Scientist: The target is a GINS subunit domain-containing protein from a Thermoproteota archaeon: MMHVILPPSSDDLQILRNLARINVLIKKDLPEHPEFPWRLKRGMEASIPAWLYETLEKSGFVERKEPIDVRVIEVMLHKEQMTTRPLKMPDDTYSWLKREIERTREEKGSDPLEVRRLVSNLFDLSSARLRKIVRYLLLSHVDNMEWRILDNLTPEERVLYLVLREIIDKWRMDLRGEK

The starting nanobody is: QVQLVESGGGLVQAGDSLRLSCAASGRTSGSYYTGWFRQALGKEREFVAVIDSSGYNIYYTDSVKGRFTISRDNAKNTVYLQMNSLKPEDTAVYYCARIEIDIIVVFNDEEAYDYWGQGTQVTVSS

In silico complex, binder last:
């Protein structure tokens, strides 16, 4: 009996986002701790999980080597709209946008111009990329083409791509009468 | 075990381009970072660039950002370093190195890397 592959739940997506990695500069020596075996010293540059970045950044221990702000997002969106392939972007771009929207609502109220701008950026960026993801899925390409698209996707988008591919493949097999 | 072999070094003039290759053989599966380091005569070895096996995580040291591009070809198990707009201060022996991915990966610390190539000389004359 074939199992139906279902889209990830919101809890599954949160777990997958925790696998996103961020490049950081260590700003301060981290204290030695038995449960934290990595000895991180000022000046080291490291790849760390996004969930760890959030904690360490609040305490001033790390800083993001490749900063994200609204202008960076708008440049990425503009470039994304001019290409047929998804461009490489930071793993936590969607998470950052969601947090920035919430932070701005807390500071400026529920629907100021700045919140609408950020929500529009999130929708436009994700939609432009989703159209490209679906296009690649419909072309039924294999080989080197697929790995190139996956390399440029965020972790959320990679999961979505693979799930959709399984669903589309199963649907096409059912249409042909295949098992 | 992994064996790493660099190639593509040489003598060039300032402003020229070179592409270095780091070919991997042996056990090449798994999650890892491949990094480039360089060592100028009389200086400590320094980090240049790194790419992970997925291609999602790429980072450059500040002095080469915008001029150097790291990339990979999984079919050939090869990592490339495209060096454009070369300067005399880029003169060094270039090494590729590999480290398996852990929760935290310190990529600019040479002691973190498990496997090293033999190096290839790049000389940039003025």
């Amino acid at each position: 009996m074939m199992h139906v592959i279902l889209p990830p739940s919101s809890d599954d997506l949160q777990i997958l986002r925790n696998l996103a990695r961020i490049n950081v500069l260590i700003k301060k020596d981290l204290p030695e701790h038995p449960e934290f075996p990595w000895r991180l010293k000022r000046g080291m540059e490291a790849s760390i999980p996004a969930w760890l970045y959030e904690t360490l950044e609040k305490s001033g221990f790390v800083e993001r080597k490749e900063p994200i702000d609204v202008r960076v997002i708008e440049v990425m969106l503009h470039k994304e709209q001019m290409t047929t392939r998804p461009l490489k972007m930071p793993d936590d771009t969607y998470s950052w946008l969601k947090r920035e929207i919430e932070r701005t609502r807390e500071e400026k109220g529920s629907d100021p111009l700045e919140v609408r701008r950020l929500v529009s950026n999130l929708f436009d960026l994700s939609s432009a990329r989703l159209r490209k993801i679906v296009r690649y899925l419909l072309l039924s390409h294999v080989d080197n083409m697929e790995w190139r698209i996956l390399d440029n996707l965020t972790p959320e988008e990679r999961v979505l791509y693979l799930v959709l591919r399984e669903i589309i493949d199963k649907w096409r097999m059912d249409l042909r009468g295949e098992k | 075990q992994v064996q790493l072999v660099e190639s593509g070094g040489g003598l060039v003039q300032a402003g020229d381009s070179l592409r270095l290759s780091c070919a991997a053989s042996g056990r090449t599966s798994g999650s890892y970072y491949t990094g480039w380091f360089r060592q100028a005569l009389g200086k400590e070895r320094e980090f240049v660039a790194v790419i992970d096996s997925s291609g999602y995580n790429i980072y450059y040291t500040d002095s080469v950002k915008g001029r150097f591009t790291i990339s990979r070809d999984n079919a050939k198990n090869t990592v490339y370093l495209q060096m454009n707009s070369l300067k005399p201060e880029d003169t060094a022996v270039y090494y590729c190195a590999r480290i398996e991915i852990d929760i935290i990966v310190v990529f600019n610390d040479e002691e973190a890397y498990d496997y090293w190539g033999q190096g290839t000389q790049v000389t940039v004359s003025s």

Colleague: However plausible they seem, all structures and binding effects here are computed, not measured.

Scientist: Numbering each chain sequentially, what do the binder mutations Tyr56Gln and Asn108Glu do?

Colleague: They are predicted to impair binding severely. Tyr56 lay against target Lys88, Asp151 and Arg158, and Asn108 hydrogen-bonded to the backbone of target Glu45. Glu108 might repel that glutamate, but the variant has no reliable pose.

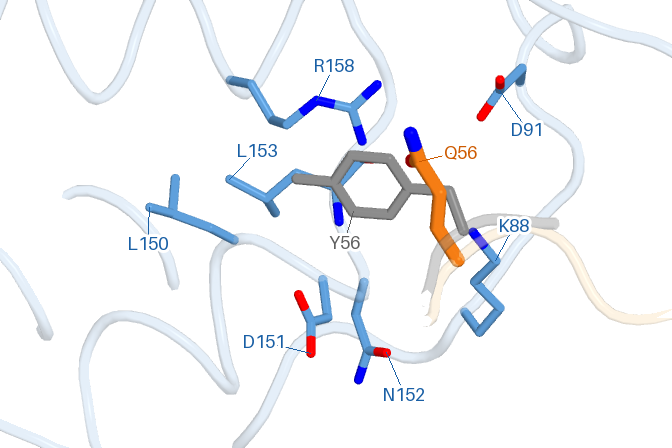
Tyr56Gln, overlaid on the earlier pose, with the old side chain gray, the new orange, and target residues including Lys88 and Arg158 blue. Here and below, any dashes link polar atoms that lie close in one sampled model; the text counts only contacts that most of the models share.

Scientist: What about Tyr56Val, Phe107Tyr and Asn108Gly?

Colleague: That combination is computed to be unfavorable. Valine lacks Tyr56's reach, and glycine removes the side chain that touched target Met44 and Glu45. The binder's placement is uncertain, so these are only possible causes.

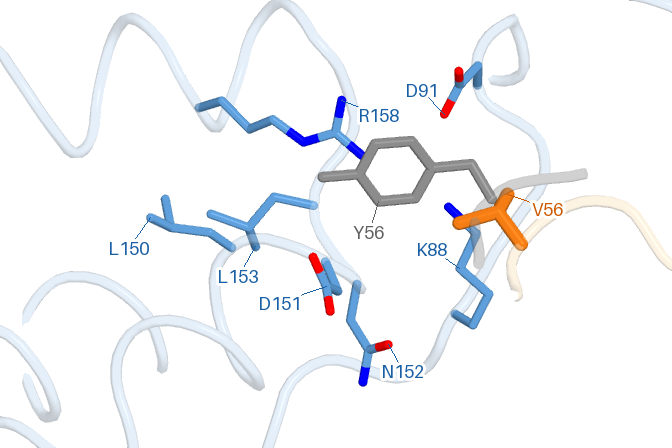
Tyr56Val near target Lys88, Asp151 and Arg158.

Scientist: And Ser54Thr, Ile99Gln and Phe107Tyr?

Colleague: This variant is predicted to bind more tightly and becomes the template for further mutations. Tyr107 keeps the backbone pairing with target Glu45 and adds hydrogen bonds to target Asn23 and Glu45, while binder Tyr59 shifts toward target Asn23 and Ser47. Thr54 and Gln99 make no lasting contact, so the new hydroxyl is a plausible contributor, though its effect is not isolated.

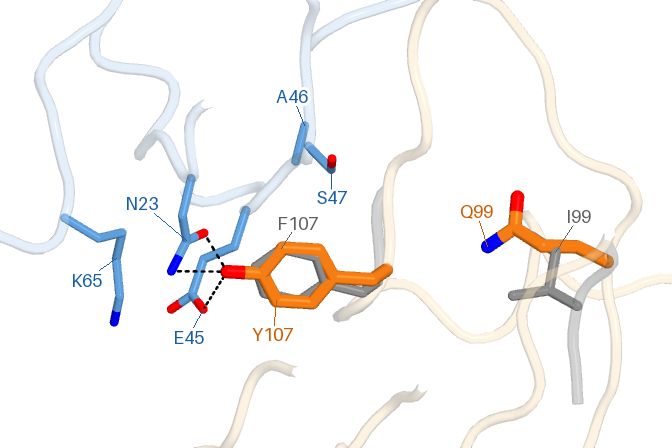
Phe107Tyr and Ile99Gln with target Asn23, Glu45 and Ser47.

Scientist: How do Tyr59Trp, Ile104Leu and Tyr107Phe fare?

Colleague: The variant is predicted to bind much more weakly. Ile104 touched a hydrophobic patch of target Phe36, Trp38, Leu40, Ile48 and Leu52; the differently branched leucine misses Phe36 and Leu52. Phe107 surrenders its side-chain hydrogen bonds, and Trp59 moves toward target Lys65 and Glu66. Any of these could matter.

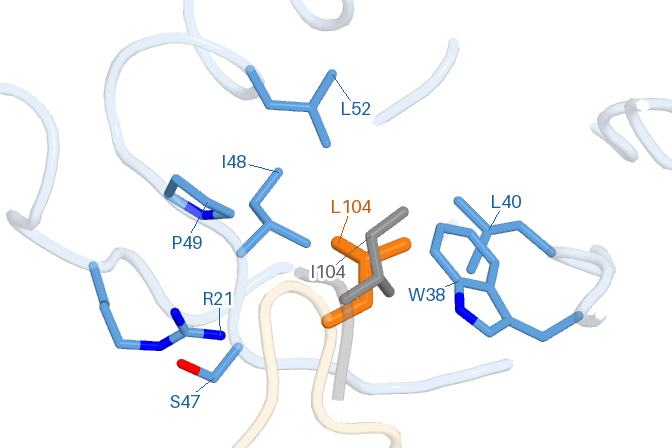
Ile104Leu among target Trp38, Leu40, Ile48 and Leu52.

Scientist: What happens with Tyr33Leu and Tyr59Lys?

Colleague: Together they are predicted to impair binding. Both tyrosines hydrogen-bonded to target Ser47, and neither replacement does. Lys59 forms a salt bridge with target Glu66, which apparently does not compensate.

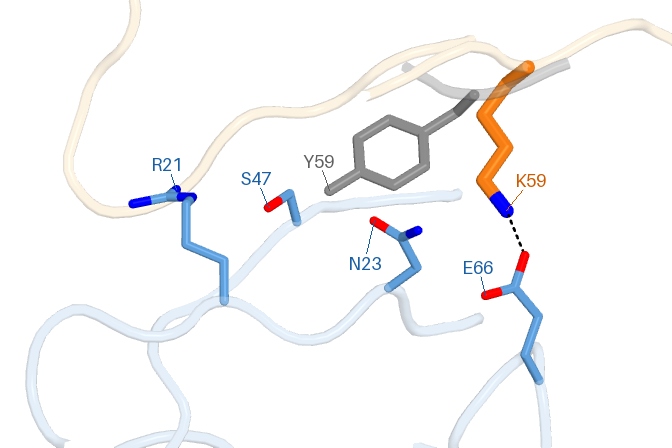
Tyr59Lys with target Asn23, Ser47 and Glu66.

Scientist: And Tyr56Trp, Asp102Val and Val106Trp?

Colleague: Those are computed to be strongly unfavorable, and no dependable pose emerges. Valine's side chain cannot replace Asp102's hydrogen bond to target Trp38, and tryptophan may be too bulky where Val106 met target Met44.

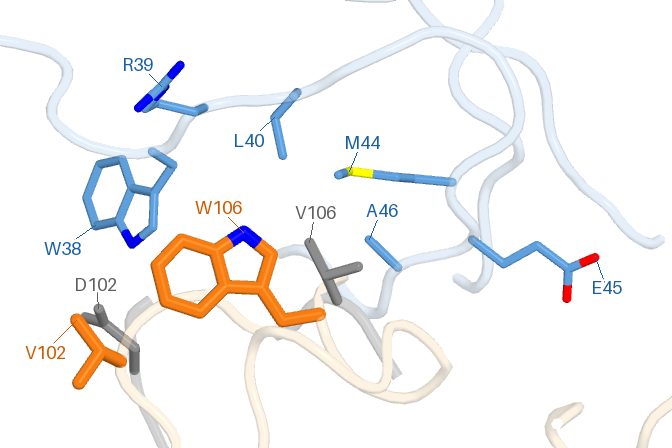
Val106Trp and Asp102Val, overlaid on the earlier pose, near target Trp38 and Met44.

Scientist: What about Tyr107His with Asp109Ser?

Colleague: This one is predicted to bind more weakly. His107 retains the backbone pairing and hydrogen-bonds to target Ser47, but no longer reaches target Asn23. Binder Asp102 also loses target Trp38. Position 109 only grazes target Met44 either way, so the shorter ring at 107 seems the likelier cause.

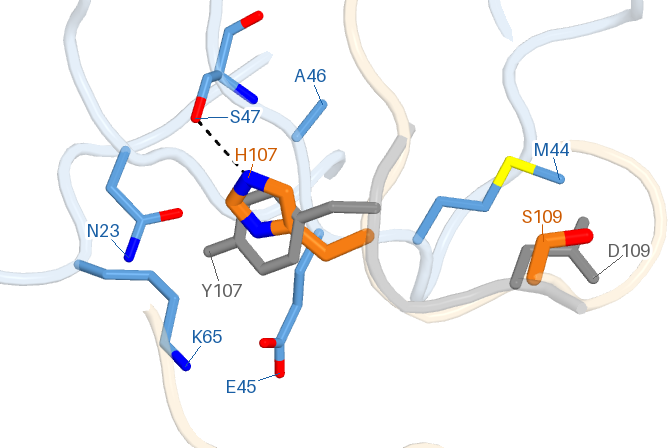
Tyr107His and Asp109Ser with target Asn23, Met44, Glu45 and Ser47.

Scientist: What do Gln99Lys and Asp102Gly do?

Colleague: The pair is computed to be unfavorable. Position 99 still has no stable target contact, while Gly102 gives up the hydrogen bond and packing with target Trp38. Binder Ile103 and Ile104 each lose an aromatic partner, perhaps because glycine loosens CDR3.

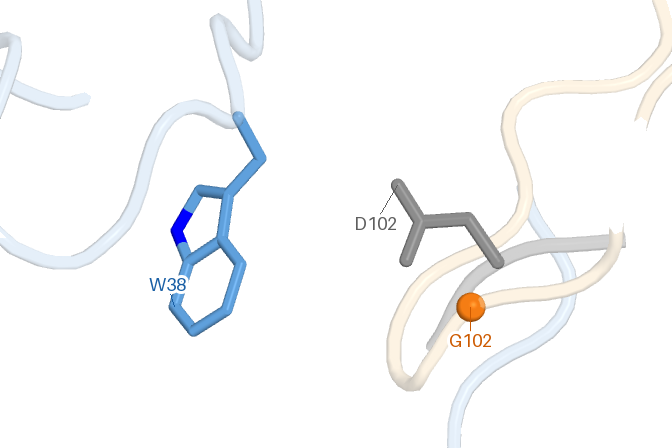
Asp102Gly beside target Trp38.

Scientist: And Tyr56Trp with Asp102Leu?

Colleague: They are predicted to impair binding. Trp56 keeps target Lys88, Leu150 and Arg158 but loses Asp151. Leu102 leaves target Trp38 for Pro37 and a backbone hydrogen bond to Arg21. Losing Trp38 may again be costly.

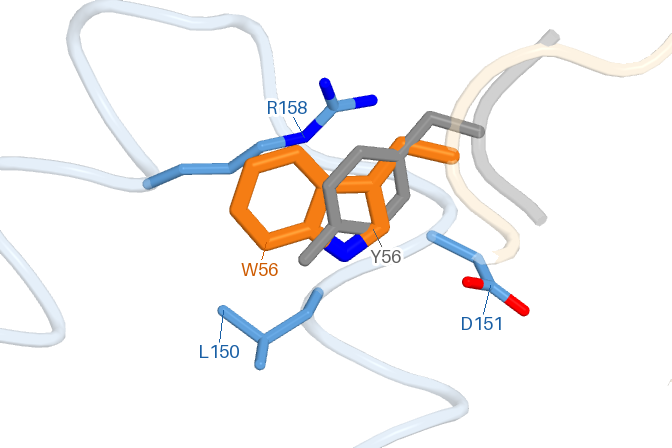
Tyr56Trp with target Leu150, Asp151 and Arg158.

Scientist: How about Asn57Asp and Asn108Tyr?

Colleague: The variant is predicted to bind far more weakly and cannot be placed reliably. Asn57 only brushed the target, whereas Asn108 hydrogen-bonded to the backbone of target Gly43 and Glu45. A large ring probably cannot reproduce that small amide's geometry.

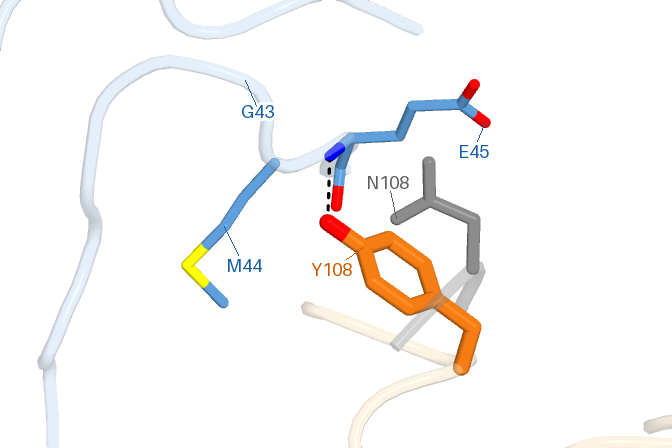
Asn108Tyr beside target Gly43, Met44 and Glu45.

Scientist: What happens with Tyr56His and Ile101Ala?

Colleague: They are predicted to improve binding, and this variant becomes the template. His56 keeps its backbone hydrogen bond to target Lys88 and adds hydrogen bonds to target Lys88, Asp91, Arg158 and the Asp151 backbone. Imidazole can both donate and accept, which may suit this mixture of charges. Binder Tyr59 also returns to target Glu45 and Lys65. Position 101 has no persistent contact before or after, but could contribute indirectly.

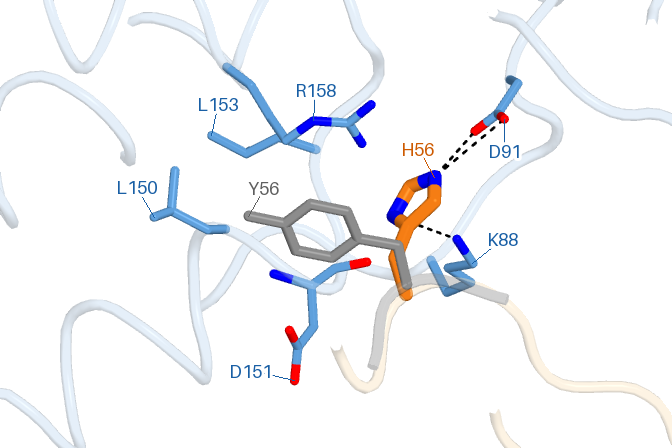
Tyr56His among target Lys88, Asp91, Asp151 and Arg158.

Scientist: And Tyr59Glu with Asn108Arg?

Colleague: That pair is computed to be highly unfavorable. Glu59 forms a salt bridge with target Lys65, but binder Asp62 loses its own. Arg108 pairs with target Glu45, yet drops both hydrogen bonds to the target backbone and approaches the positive target Lys65. The new salt bridges seem a poor trade.

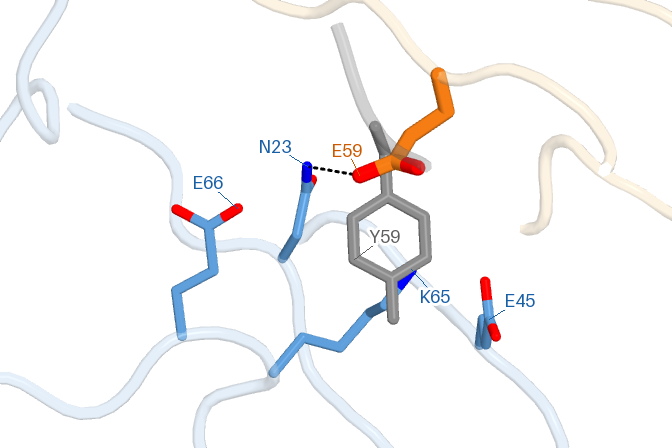
Tyr59Glu with target Asn23, Glu45 and Lys65.

Scientist: What do His56Glu and Asp109Leu do?

Colleague: They are predicted to impair binding greatly. Glu56 loses histidine's hydrogen-bond network and sits near target Asp151, where like charges probably repel. Leu109 reaches target Trp38, but binder Asp102 and Ile103 lose their hold on it.

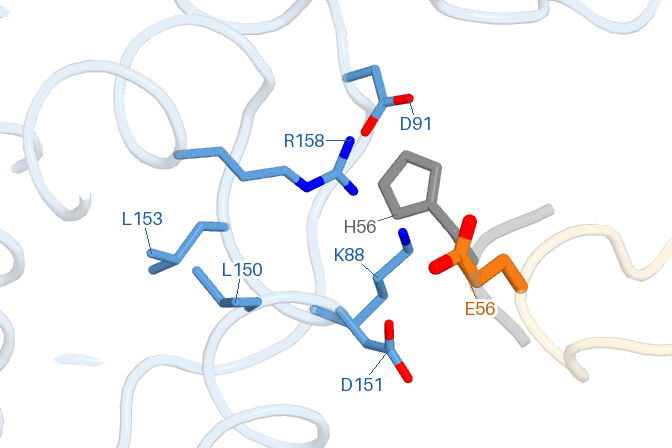
His56Glu near target Asp91, Asp151 and Arg158.

Scientist: How do Gly55Lys, His56Ile and Asn108Phe fare?

Colleague: This variant is predicted to bind much more weakly. Gly55 only skimmed target Asp151, while the other mutations replace two hydrogen-bonding side chains with hydrocarbon. That may explain it, although there is no trustworthy pose to confirm it.

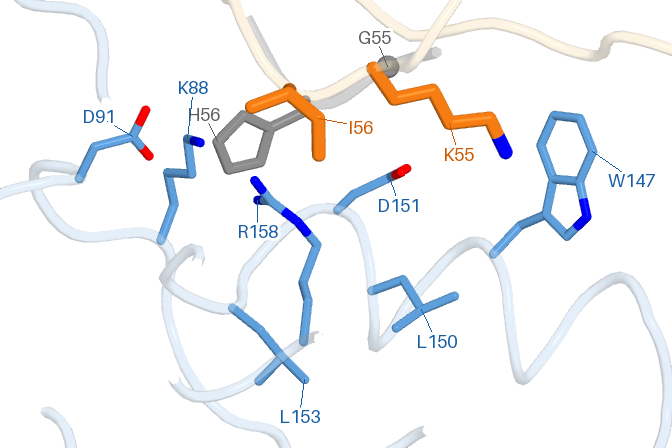
His56Ile and Gly55Lys, overlaid on the earlier pose, near target Lys88, Asp151 and Arg158.

Scientist: What about Tyr33Leu and Ile104Val?

Colleague: Predicted binding is essentially unchanged, so the template stays. Tyr33 is by now marginal at target Arg21 and Ser47, and Leu33 makes no consistent contact. Val104 keeps target Trp38, Leu40 and Ile48 but misses Phe36 and Leu52. Leu104 missed the same two, so that loss alone probably does not explain the earlier drop.

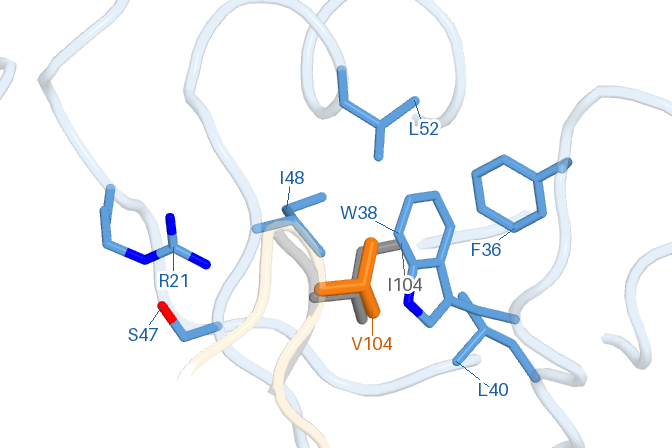
Ile104Val among target Phe36, Trp38, Leu40, Ile48 and Leu52.

Scientist: And Thr54Asn with His56Glu?

Colleague: The combination is computed to be unfavorable. Position 54 loses only a glancing contact with target Asp151. Glu56 again trades the hydrogen-bond network for a like charge near that aspartate, supporting the inference that an acid fits poorly here.

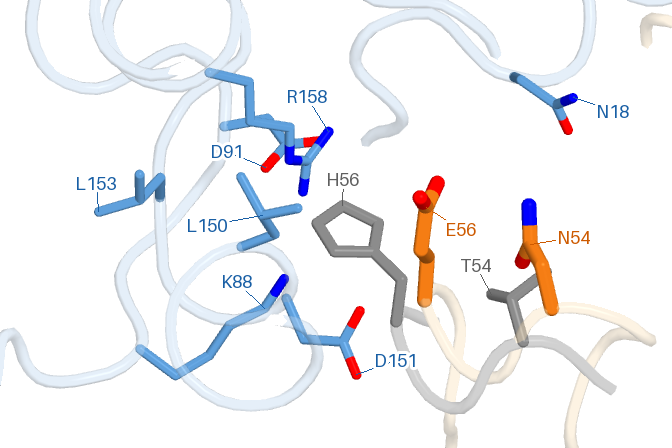
His56Glu and Thr54Asn with target Lys88, Asp91, Asp151 and Arg158.

Scientist: What happens with Asn57Ala, Ile58Pro and Asn108Lys?

Colleague: They are predicted to impair binding sharply. Lys108 gains a salt bridge with target Glu45 but forfeits the hydrogen bonds to the target backbone. Positions 57 and 58 remain peripheral, yet binder His56 loses two hydrogen bonds, possibly because proline distorts CDR2.

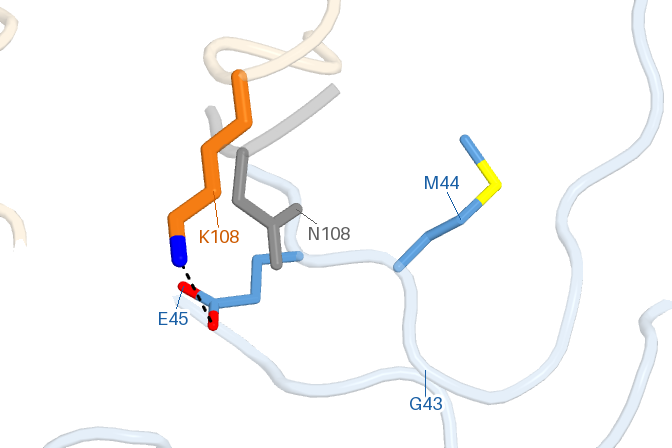
Asn108Lys beside target Gly43, Met44 and Glu45.

Scientist: Which design comes out best overall?

Colleague: The template carrying Ser54Thr, Tyr56His, Ile99Gln, Ile101Ala and Phe107Tyr. It is predicted to bind much more tightly than the start, with moderate confidence in its interface: QVQLVESGGGLVQAGDSLRLSCAASGRTSGSYYTGWFRQALGKEREFVAVIDSTGHNIYYTDSVKGRFTISRDNAKNTVYLQMNSLKPEDTAVYYCARQEADIIVVYNDEEAYDYWGQGTQVTVSS

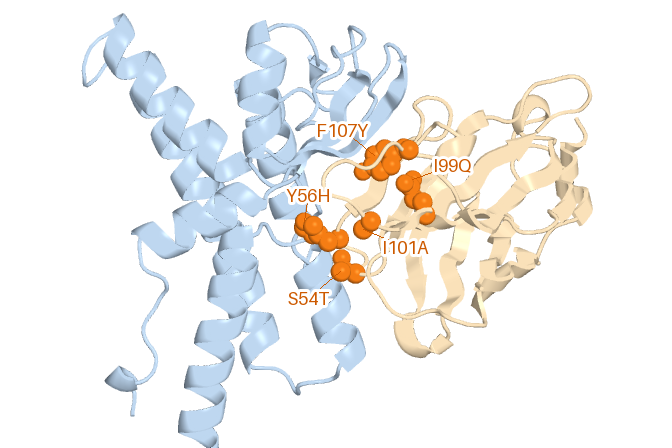
The final complex, with the target pale blue, the binder pale orange and side chains that differ from the start as orange spheres.

Scientist: So what does this target want from a binder?

Colleague: The predictions favor a CDR3 that pairs with the target's strand, backbone to backbone, through binder Val105 and Tyr107 opposite target Ser47 and Glu45. Tyrosine appears preferable at 107, where it can hydrogen-bond to target Asn23, and Asn108's small amide suits the backbone of target Gly43 and Glu45. Binder Ile103 and Ile104 supply hydrophobic packing around target Trp38, with valine apparently tolerated at 104, while binder Asp102 hydrogen-bonds to that tryptophan and Val106 covers target Met44.

In CDR2, they favor histidine at 56 among target Lys88, Asp91, Asp151 and Arg158, and tyrosine at 59 against target Asn23, Glu45 and Lys65. Because mutations always come in groups, these preferences are inferences. The predictions argue against an acid at 56, against replacing Asp102 or Asn108, and against trading the hydrogen bonds at 59 or 108 for salt bridges.